Client: The target is a sulfotransferase family protein from the Terrabacteria group: MPDFLIIGTQKGGTTSLYNYLIQHPQILPASQKEVHFFDLKFHHGIDWYRQQFPPRESNPLMLTGEASPYYLFHPLVPHRVKELFPQVKLIVLLRNPVERAWSHYNHEVRWGFETLSFAEAIAQEPARLAGEVEKMWDDPNYYSYNHQHYTYLSRGMYGNQLKSWMELFPKEQFLIRSSEAFYANPAAILSETLAFLGLPLMEIADYPKYNAGEYATLPEGLQSTLNQYFQPHNQHLLDEFSLNFSWD

The starting nanobody, numbered sequentially along its chain, is: QWQLVESGGGLVQAGGSLRLSCTASGFIFIHYKMGWYRQTAGNEREWVAFIHTAKYAKYADSVEGRFTISRDNAKNTVYLQMNSLKPEDTAVYYCAADRSPGSSRDGYDYWGQGTPVTVSS

Predicted complex (target, then binder):
């Protein structure tokens, strides 16, 4: 049963952070990094989820957890987590939403999920998403392919996502850090995460990047347009949640 | 309400070929990762291959280069073309469907009943 969840954001470095954390002698790894219980496999039930974690035995000092970065964005996940694990610690890495969108798009093209150009894909995003969240609320077993795969801009609107979670969980159950700070100094973010979990600090030998992809840089004109699009949303996010990131 | 129906299994000589088919209904086929698993008596089910899209298919090391997974989205059908068959490929082959990305071995949403394949020497 998880003591912590790394809930997002997708393309924000969550795999690297999880792989550093499970090197800690007091952290027991889940069966796999992305369990996807609360978003995709909730219909399998809690007993299936319990099987994804090693037995605790009698050692109350051991922690376990998993990282499923779609949890942050999925509309039903905050309620599902609150119902089953109201005391769980929640870890969030937030990436520059323009860089996140570009990374997400290149992933979807690489694996054949996306056939539109980036400009076409972001222009079509409202149409692709129309009615999908309502369907997800109306039928808890509804799987929205479009919500999972084609939400390049929407997943970068972190303010609404965090608001939904913080309506259900107190602020002290969250650790929120920037992906850029994590990339620049992974040891510092690991130390802050261990302290948040109430664990002894640990140093590891190196900090390899996991799931790093290579792709062209975003064209400058489109980057400028998207920077302007996100700027008021980023400012509101930073003000409302007292965060000190810089993504301009 | 959902259904996965395998076909195409049977007896074949070593070095031969078989093509398995699995026809799906009751869910939106194109939204699902489709996979093949196999099981011999007394052993756990072994992953063989999966396919999301034509660009995103993966194979177990033991079958890579010999087996090809493909899908026909218009027919709601996934295929496993099995070439250069060996006696160790003898198993019951199961079709599976999963909405989760990646290569998870556990927690597939839907499973077929299986089709037996016997490769004689």
């Amino acid at each position: 049963m998880p003591d912590f969840l790394i809930i997002g954001t997708q393309k924000g470095g969550t795999t690297s952070l999880y792989n550093y954390l499970i090197q800690h002698p007091q952290i027991l790894p889940a069966s796999q990094k992305e369990v996807h219980f609360f978003d995709l496999k909730f219909h399998h039930g809690i007993d299936w989820y319990r099987q994804q974690f090693p037995p605790r035995e009698s050692n109350p000092l051991m922690l376990t957890g998993e990282a499923s970065p779609y949890y942050l964005f999925h509309p039903l996940v905050p309620h599902r987590v609150k119902e089953l694990f109201p005391q769980v610690k929640l870890i969030v890495l937030l990436r520059n939403p323009v860089e996140r969108a570009w990374s997400h798009y290149n992933h979807e093209v690489r694996w054949g999920f996306e056939t539109l150009s980036f400009a076409e894909a972001i222009a079509q995003e409202p149409a692709r998403l129309a009615g999908e969240v309502e369907k997800m609320w109306d039928d808890p077993n509804y799987y929205s392919y479009n919500h999972q795969h084609y939400t390049y801009l929407s997943r970068g609107m972190y303010g609404n996502q965090l608001k939904s979670w913080m309506e259900l969980f107190p602020k002290e159950q969250f650790l929120i850090r920037s992906s850029e700070a994590f990339y620049a100094n992974p040891a510092a973010i690991l130390s802050e995460t261990l302290a948040f979990l109430g664990l002894p600090l640990m140093e590891i030998a190196d900090y390899p990047k996991y799931n790093a992809g290579e792709y062209a840089t975003l064209p400058e004109g489109l980057q400028s347009t998207l920077n302007q699009y996100f700027q008021p949303h980023n400012q509101h996010l930073l003000d409302e949640f007292s965060l000190n990131f810089s993504w301009d | 309400q959902w259904q996965l129906v395998e076909s195409g299994g049977g007896l074949v000589q070593a070095g031969g070929s078989l093509r398995l088919s699995c026809t799906a209904s009751g869910f939106i086929f194109i939204h699902y990762k489709m996979g093949w698993y196999r099981q011999t008596a007394g052993n756990e089910r072994e992953w063989v291959a999966f396919i999301h899209t034509a660009k995103y298919a993966k194979y177990a090391d033991s079958v890579e280069g010999r087996f090809t997974i493909s899908r026909d989205n218009a027919k709601n059908t996934v295929y496993l073309q099995m070439n250069s068959l060996k006696p160790e490929d003898t198993a019951v082959y199961y079709c599976a469907a999963d909405r989760s990305p990646g290569s998870s071995r556990d927690g597939y949403d839907y499973w077929g009943q299986g089709t037996p394949v016997t490769v004689s020497s």

Consultant: Every structure and binding verdict here is a prediction from a modelled interface, not a measurement.

Client: The binder's Asp106, in CDR3, hydrogen-bonds to target Gln52. Tell me whether Asp106 to Glu affects predicted binding.

Consultant: It doesn't appear to, so Asp106 stays. Glu loses that bond and only grazes target Ser31, Gln32, Lys41 and Gln52, which suggests the bond is dispensable.

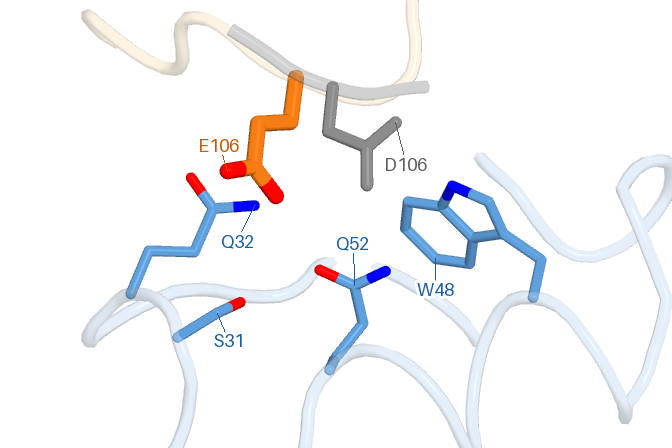
Asp106 to Glu near target Ser31, Gln32, Trp48 and Gln52, with the old side chain gray, the new one orange and target residues blue. These views use one predicted model apiece and draw its polar contacts as dashes; the description keeps to bonds found in a majority of the models.

Client: Lys58, in CDR2, has no stable contact with the target. Should the Lys58 to Ala variant bind worse than the working design?

Consultant: No, it should bind about the same, and Lys58 stays. Ala makes no stable contact either, so this side chain probably matters little. Elsewhere, binder Asp109 gains a hydrogen bond to target His44, without evident benefit.

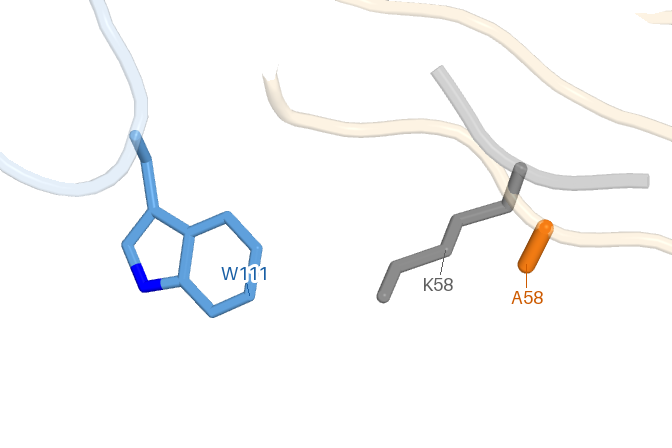
Lys58 to Ala, shown with target Trp111.

Client: His31, in CDR1, rests against target Tyr145. Is the His31 to Asp variant predicted to bind less or more avidly?

Consultant: Far less avidly. It has no reliable modelled placement on the target. A short, charged carboxylate is probably a poor substitute for a ring lying against tyrosine.

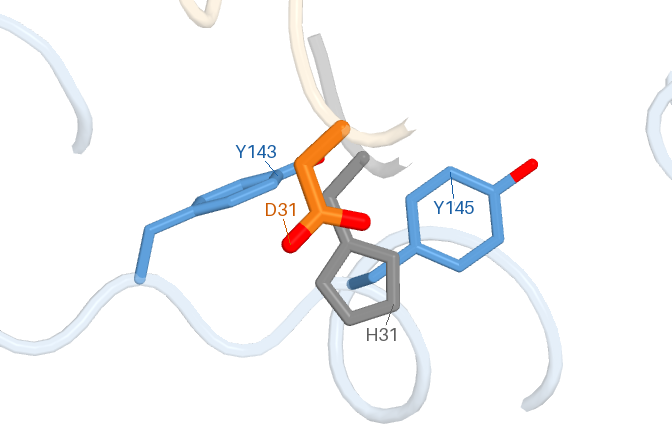
His31 to Asp, with target Tyr143 and Tyr145.

Client: Tell me whether His31 to Leu, at that same Tyr145 contact, affects binding.

Consultant: It seems to: predicted binding weakens greatly, so His31 stays. Again no convincing bound arrangement emerges. Hydrophobicity alone apparently cannot replace histidine's flat, polar ring.

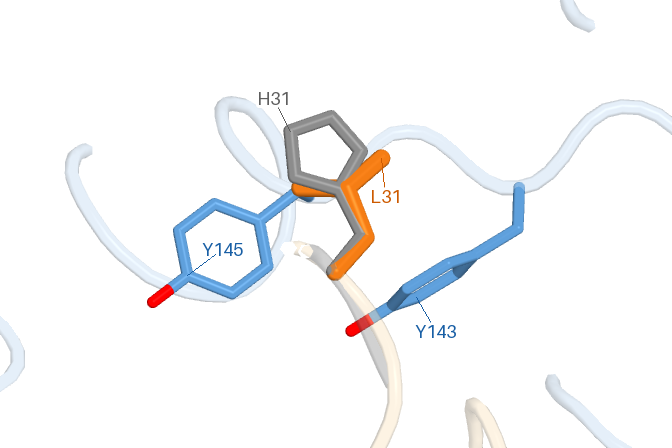
His31 to Leu, laid onto the earlier design's pose, with target Tyr143 and Tyr145.

Client: Asp109, in CDR3, hydrogen-bonds to target His43. We are deciding what to keep, so should Asp109 to Thr bind worse than the working design?

Consultant: Yes, it should bind far worse, and Asp109 stays. The variant's placement is uncertain, but threonine's short, branched side chain may be unable to reach that histidine.

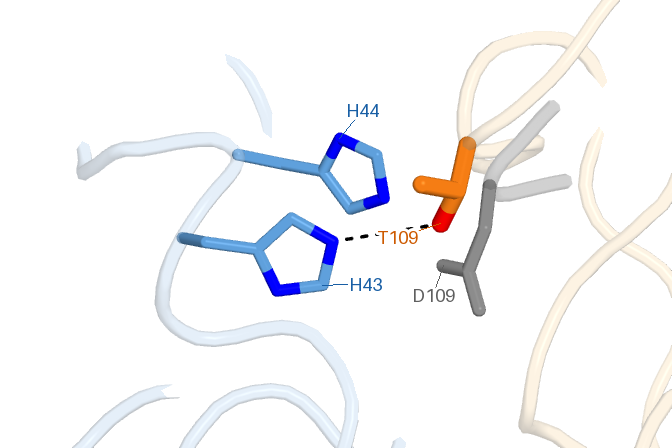
Asp109 to Thr, with target His43 and His44.

Client: Ser104, in CDR3, hydrogen-bonds to target Gln32. Would the Ser104 to Phe variant bind less or more avidly?

Consultant: About equally avidly, by prediction, so Ser104 stays. The ring lies against target Gln32, Glu34, Val35 and Lys41. That added packing may simply offset the lost hydrogen bond.

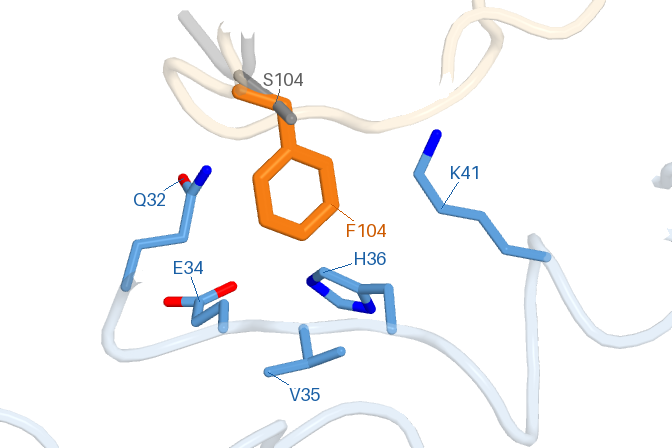
Ser104 to Phe, with target Gln32, Glu34, Val35, His36 and Lys41.

Client: Lys55, in CDR2, only brushes target Val109, Arg110, Trp111 and Gly112. Does Lys55 to Phe affect binding?

Consultant: It seems to: modelled binding weakens sharply, and Lys55 stays. The variant finds no dependable position on the target. Such light contacts don't explain so large a loss, though a rigid ring may not fit where flexible lysine does.

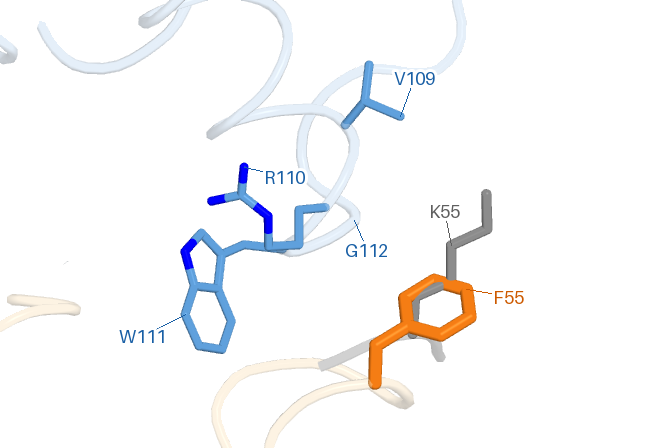
Lys55 to Phe, with target Val109, Arg110, Trp111 and Gly112.

Client: His52, in CDR2, sits against target Phe113. Should His52 to Leu bind worse than the working design?

Consultant: Yes, it is predicted to be worse, so His52 stays. Leu touches target Trp111 and Phe113, but binder Tyr56 loses its own contact with Phe113. Histidine may hold this aromatic cluster in a better arrangement.

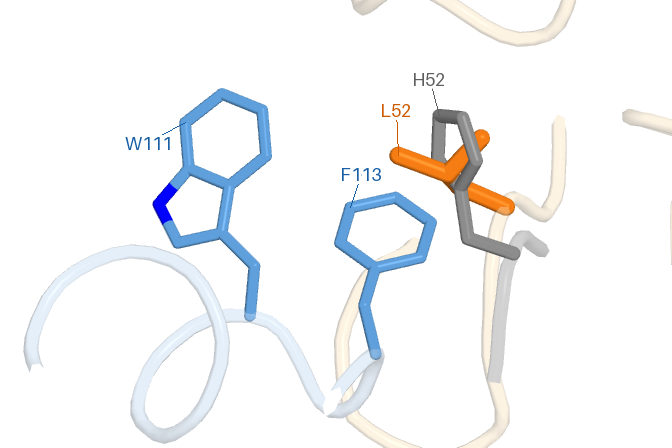
His52 to Leu, with target Trp111 and Phe113.

Client: Ile30, in CDR1, just grazes target Tyr145. May I ask whether the Ile30 to Ser variant binds less or more avidly?

Consultant: More avidly, by prediction, so Ser30 joins the working design. Serine also just grazes Tyr145, so the contacts don't explain the gain. A small polar residue may be better suited to the edge of the interface.

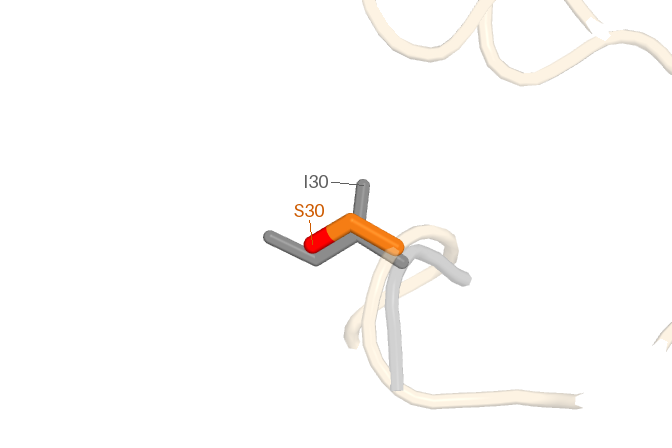
Ile30 to Ser, with no target residue close enough to draw.

Client: Ala54, in CDR2, makes no lasting target contact. Tell me whether Ala54 to Pro affects binding.

Consultant: It seems to: predicted binding improves, and Pro54 is carried forward. Proline makes no lasting contact either. Its ring restricts the backbone, which may steady the loop that faces target Trp111 and Phe113.

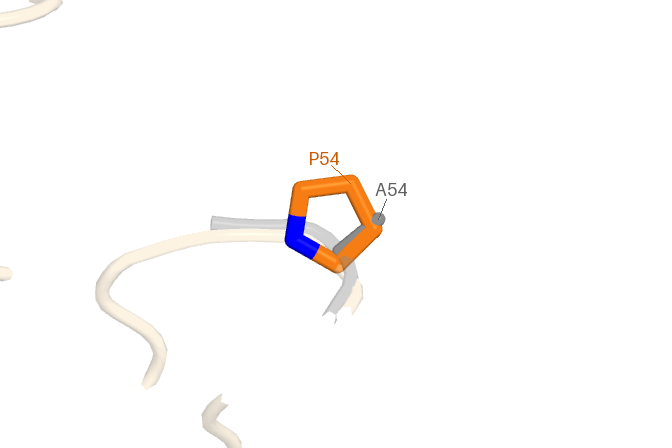
Ala54 to Pro, with no target residue near enough to show.

Client: Pro101, in CDR3, lies against target Leu40 and Gln148. Should Pro101 to Ser bind worse than the working design?

Consultant: No, it should bind better, and Ser101 joins Ser30 and Pro54. It rests against target His36, while binder Ser100 gains backbone hydrogen bonds to target Tyr143 and Gln148, plus a hydrogen bond to His149. Removing proline's constraint probably lets the neighbouring residue settle into these bonds.

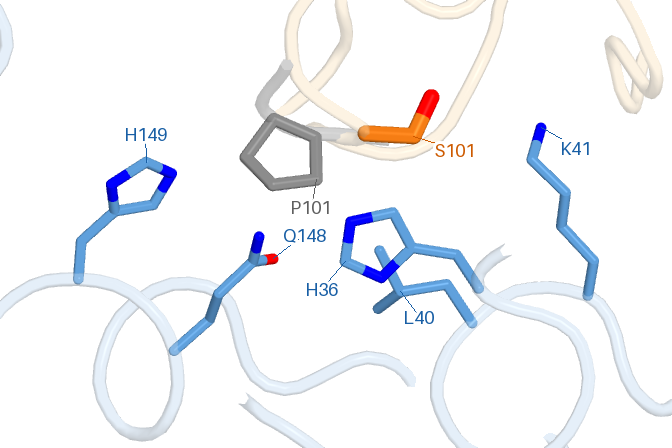
Pro101 to Ser, with target His36, Leu40, Lys41, Gln148 and His149.

Client: Binder Asp109 now hydrogen-bonds to target His43 and His44 and leans on His43. Would Asp109 to His bind less or more avidly?

Consultant: About equally avidly in the model, so Asp109 stays. Histidine keeps the bond and packing with His43 but not the bond to His44. Binder Arg99, Ser101 and Asp106 lose their packing against target His43, His36 and Trp48, respectively. Taken with the Thr variant, this suggests that reaching His43 matters more than negative charge.

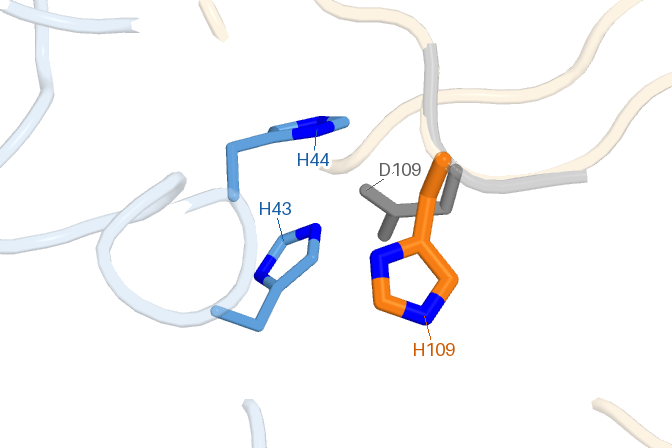
Asp109 to His, with target His43 and His44.

Client: Arg99, in CDR3, lies against target Leu40, His43 and Tyr143 and hydrogen-bonds to the backbone of Asn141. Does Arg99 to Met affect binding?

Consultant: It seems to: predicted binding falls steeply, so Arg99 stays. Met still touches His43 and Tyr143 and adds a backbone hydrogen bond to Tyr143, but loses Leu40 and Asn141. Binder Tyr32 leaves Tyr143, and binder Ser100 loses its backbone bonds. New contacts from binder Ser101 to target Phe113 and Gln148 don't compensate. Arginine's polar tip probably anchors the loop in a way methionine cannot.

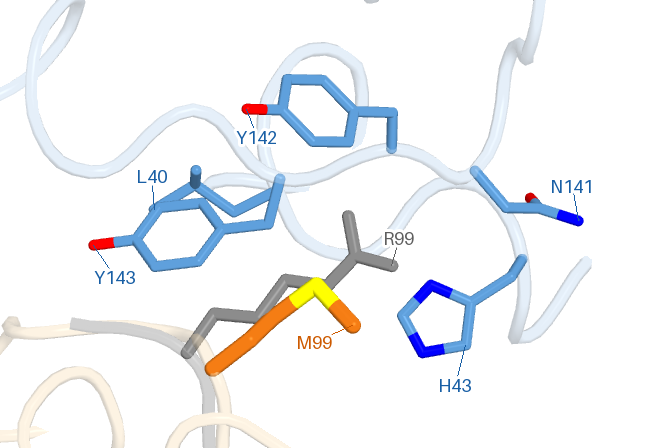
Arg99 to Met, with target Leu40, His43, Asn141, Tyr142 and Tyr143.

Client: Binder His31 still rests against target Tyr145. Should His31 to Leu, made in the present working design, bind worse?

Consultant: Yes, it is expected to be far worse, and His31 stays. Leu does touch Tyr145, but binder Tyr32 loses target Tyr143, and binder Ser100 loses its backbone bonds to Tyr143 and Gln148. As both Asp and Leu fare badly, histidine's ring may also help align the surrounding contacts.

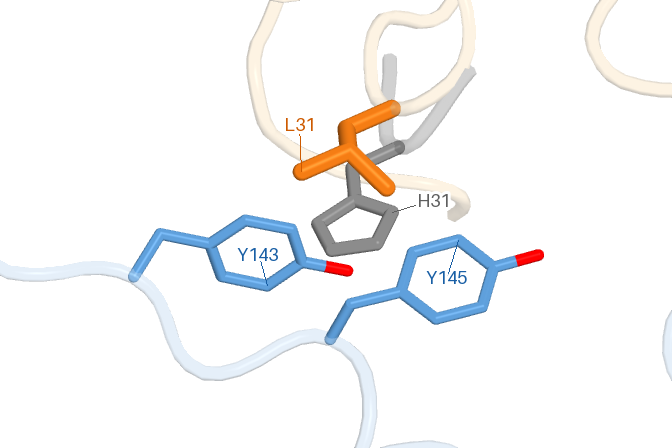
His31 to Leu, shown with target Tyr143 and Tyr145.

Client: Tyr108, in CDR3, only skims target Lys41 and His44. Is the Tyr108 to Val variant predicted to bind less or more avidly?

Consultant: Less avidly, so Tyr108 stays. Val skims only His44. Binder Ser101 gains a hydrogen bond to target Gln148, but Ser100 loses its bonds to Tyr143, Gln148 and His149. The large ring may support the shape of CDR3 from within the binder.

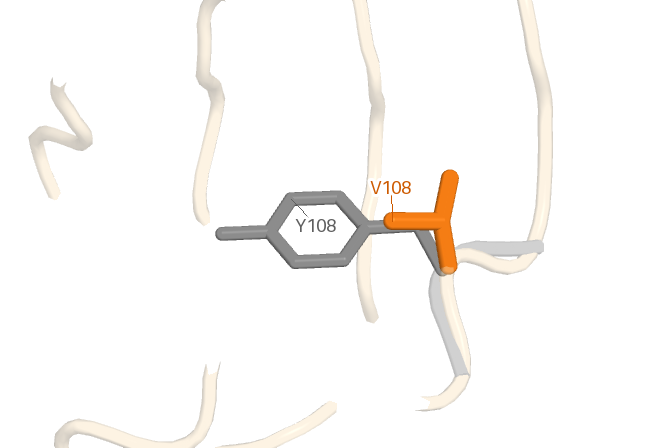
Tyr108 to Val, with no target residue within drawing range.

Client: Ser100, in CDR3, bonds through its backbone to target Tyr143 and Gln148, and both touches and hydrogen-bonds to His149. Tell me whether Ser100 to Arg affects binding.

Consultant: It seems to: predicted binding weakens greatly, so Ser100 stays. Arg instead hydrogen-bonds to target Gln32 and the Val35 backbone and presses against His36 and Lys41, bringing positive charges close together. Binder Asp109 gains a salt bridge to Lys41, but Asp106 loses its backbone bond to that lysine, and binder Arg99 and Ser101 come away from target His43 and His36. Arginine is probably too large for serine's niche and disturbs the loop.

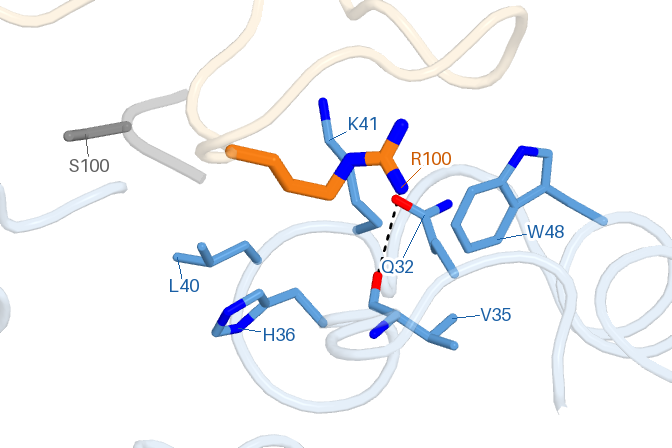
Ser100 to Arg, with the old binder laid onto the new pose, beside target Gln32, Val35, His36 and Lys41.

Client: Which design ranks best overall?

Consultant: The one carrying the mutations Ile30 to Ser, Ala54 to Pro and Pro101 to Ser. It has a confidently modelled interface and is predicted to bind far better than the start: QWQLVESGGGLVQAGGSLRLSCTASGFIFSHYKMGWYRQTAGNEREWVAFIHTPKYAKYADSVEGRFTISRDNAKNTVYLQMNSLKPEDTAVYYCAADRSSGSSRDGYDYWGQGTPVTVSS

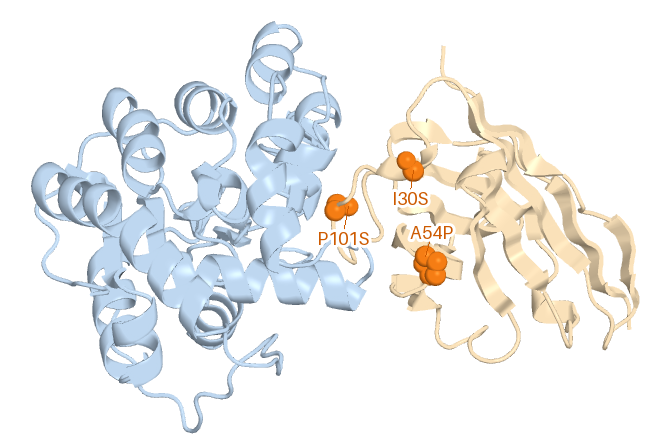
The whole final complex, with the target pale blue, the binder pale orange and side chains that differ from the start as orange spheres.

Client: What does this target want from a binder?

Consultant: The predictions favor a polar CDR3 carrying much of the interface. Binder Arg99 supplies a long side chain whose tip bonds to target Asn141. A small Ser100 bonds to target Tyr143, Gln148 and His149, apparently helped by a flexible Ser101. Binder Asp98, never varied here, forms a salt bridge with target Lys41, and position 109 suits Asp or His, which both reach target His43.

In the other loops, they favor rings against the target's aromatics: binder His31 on Tyr145, Tyr32 on Tyr143, and His52 and Tyr56 around Phe113. Binder Ser30, Pro54 and Tyr108 are favored despite little direct contact, while positions 58, 104 and 106 tolerate the mutations tried without gain.

They argue against Asp or Leu at binder position 31, Leu at 52, Phe at 55, Met at 99, Arg at 100, Pro at 101, Val at 108 and Thr at 109. Several of these touch the target themselves yet cost other binder residues their contacts, so judge a mutation by the whole interface.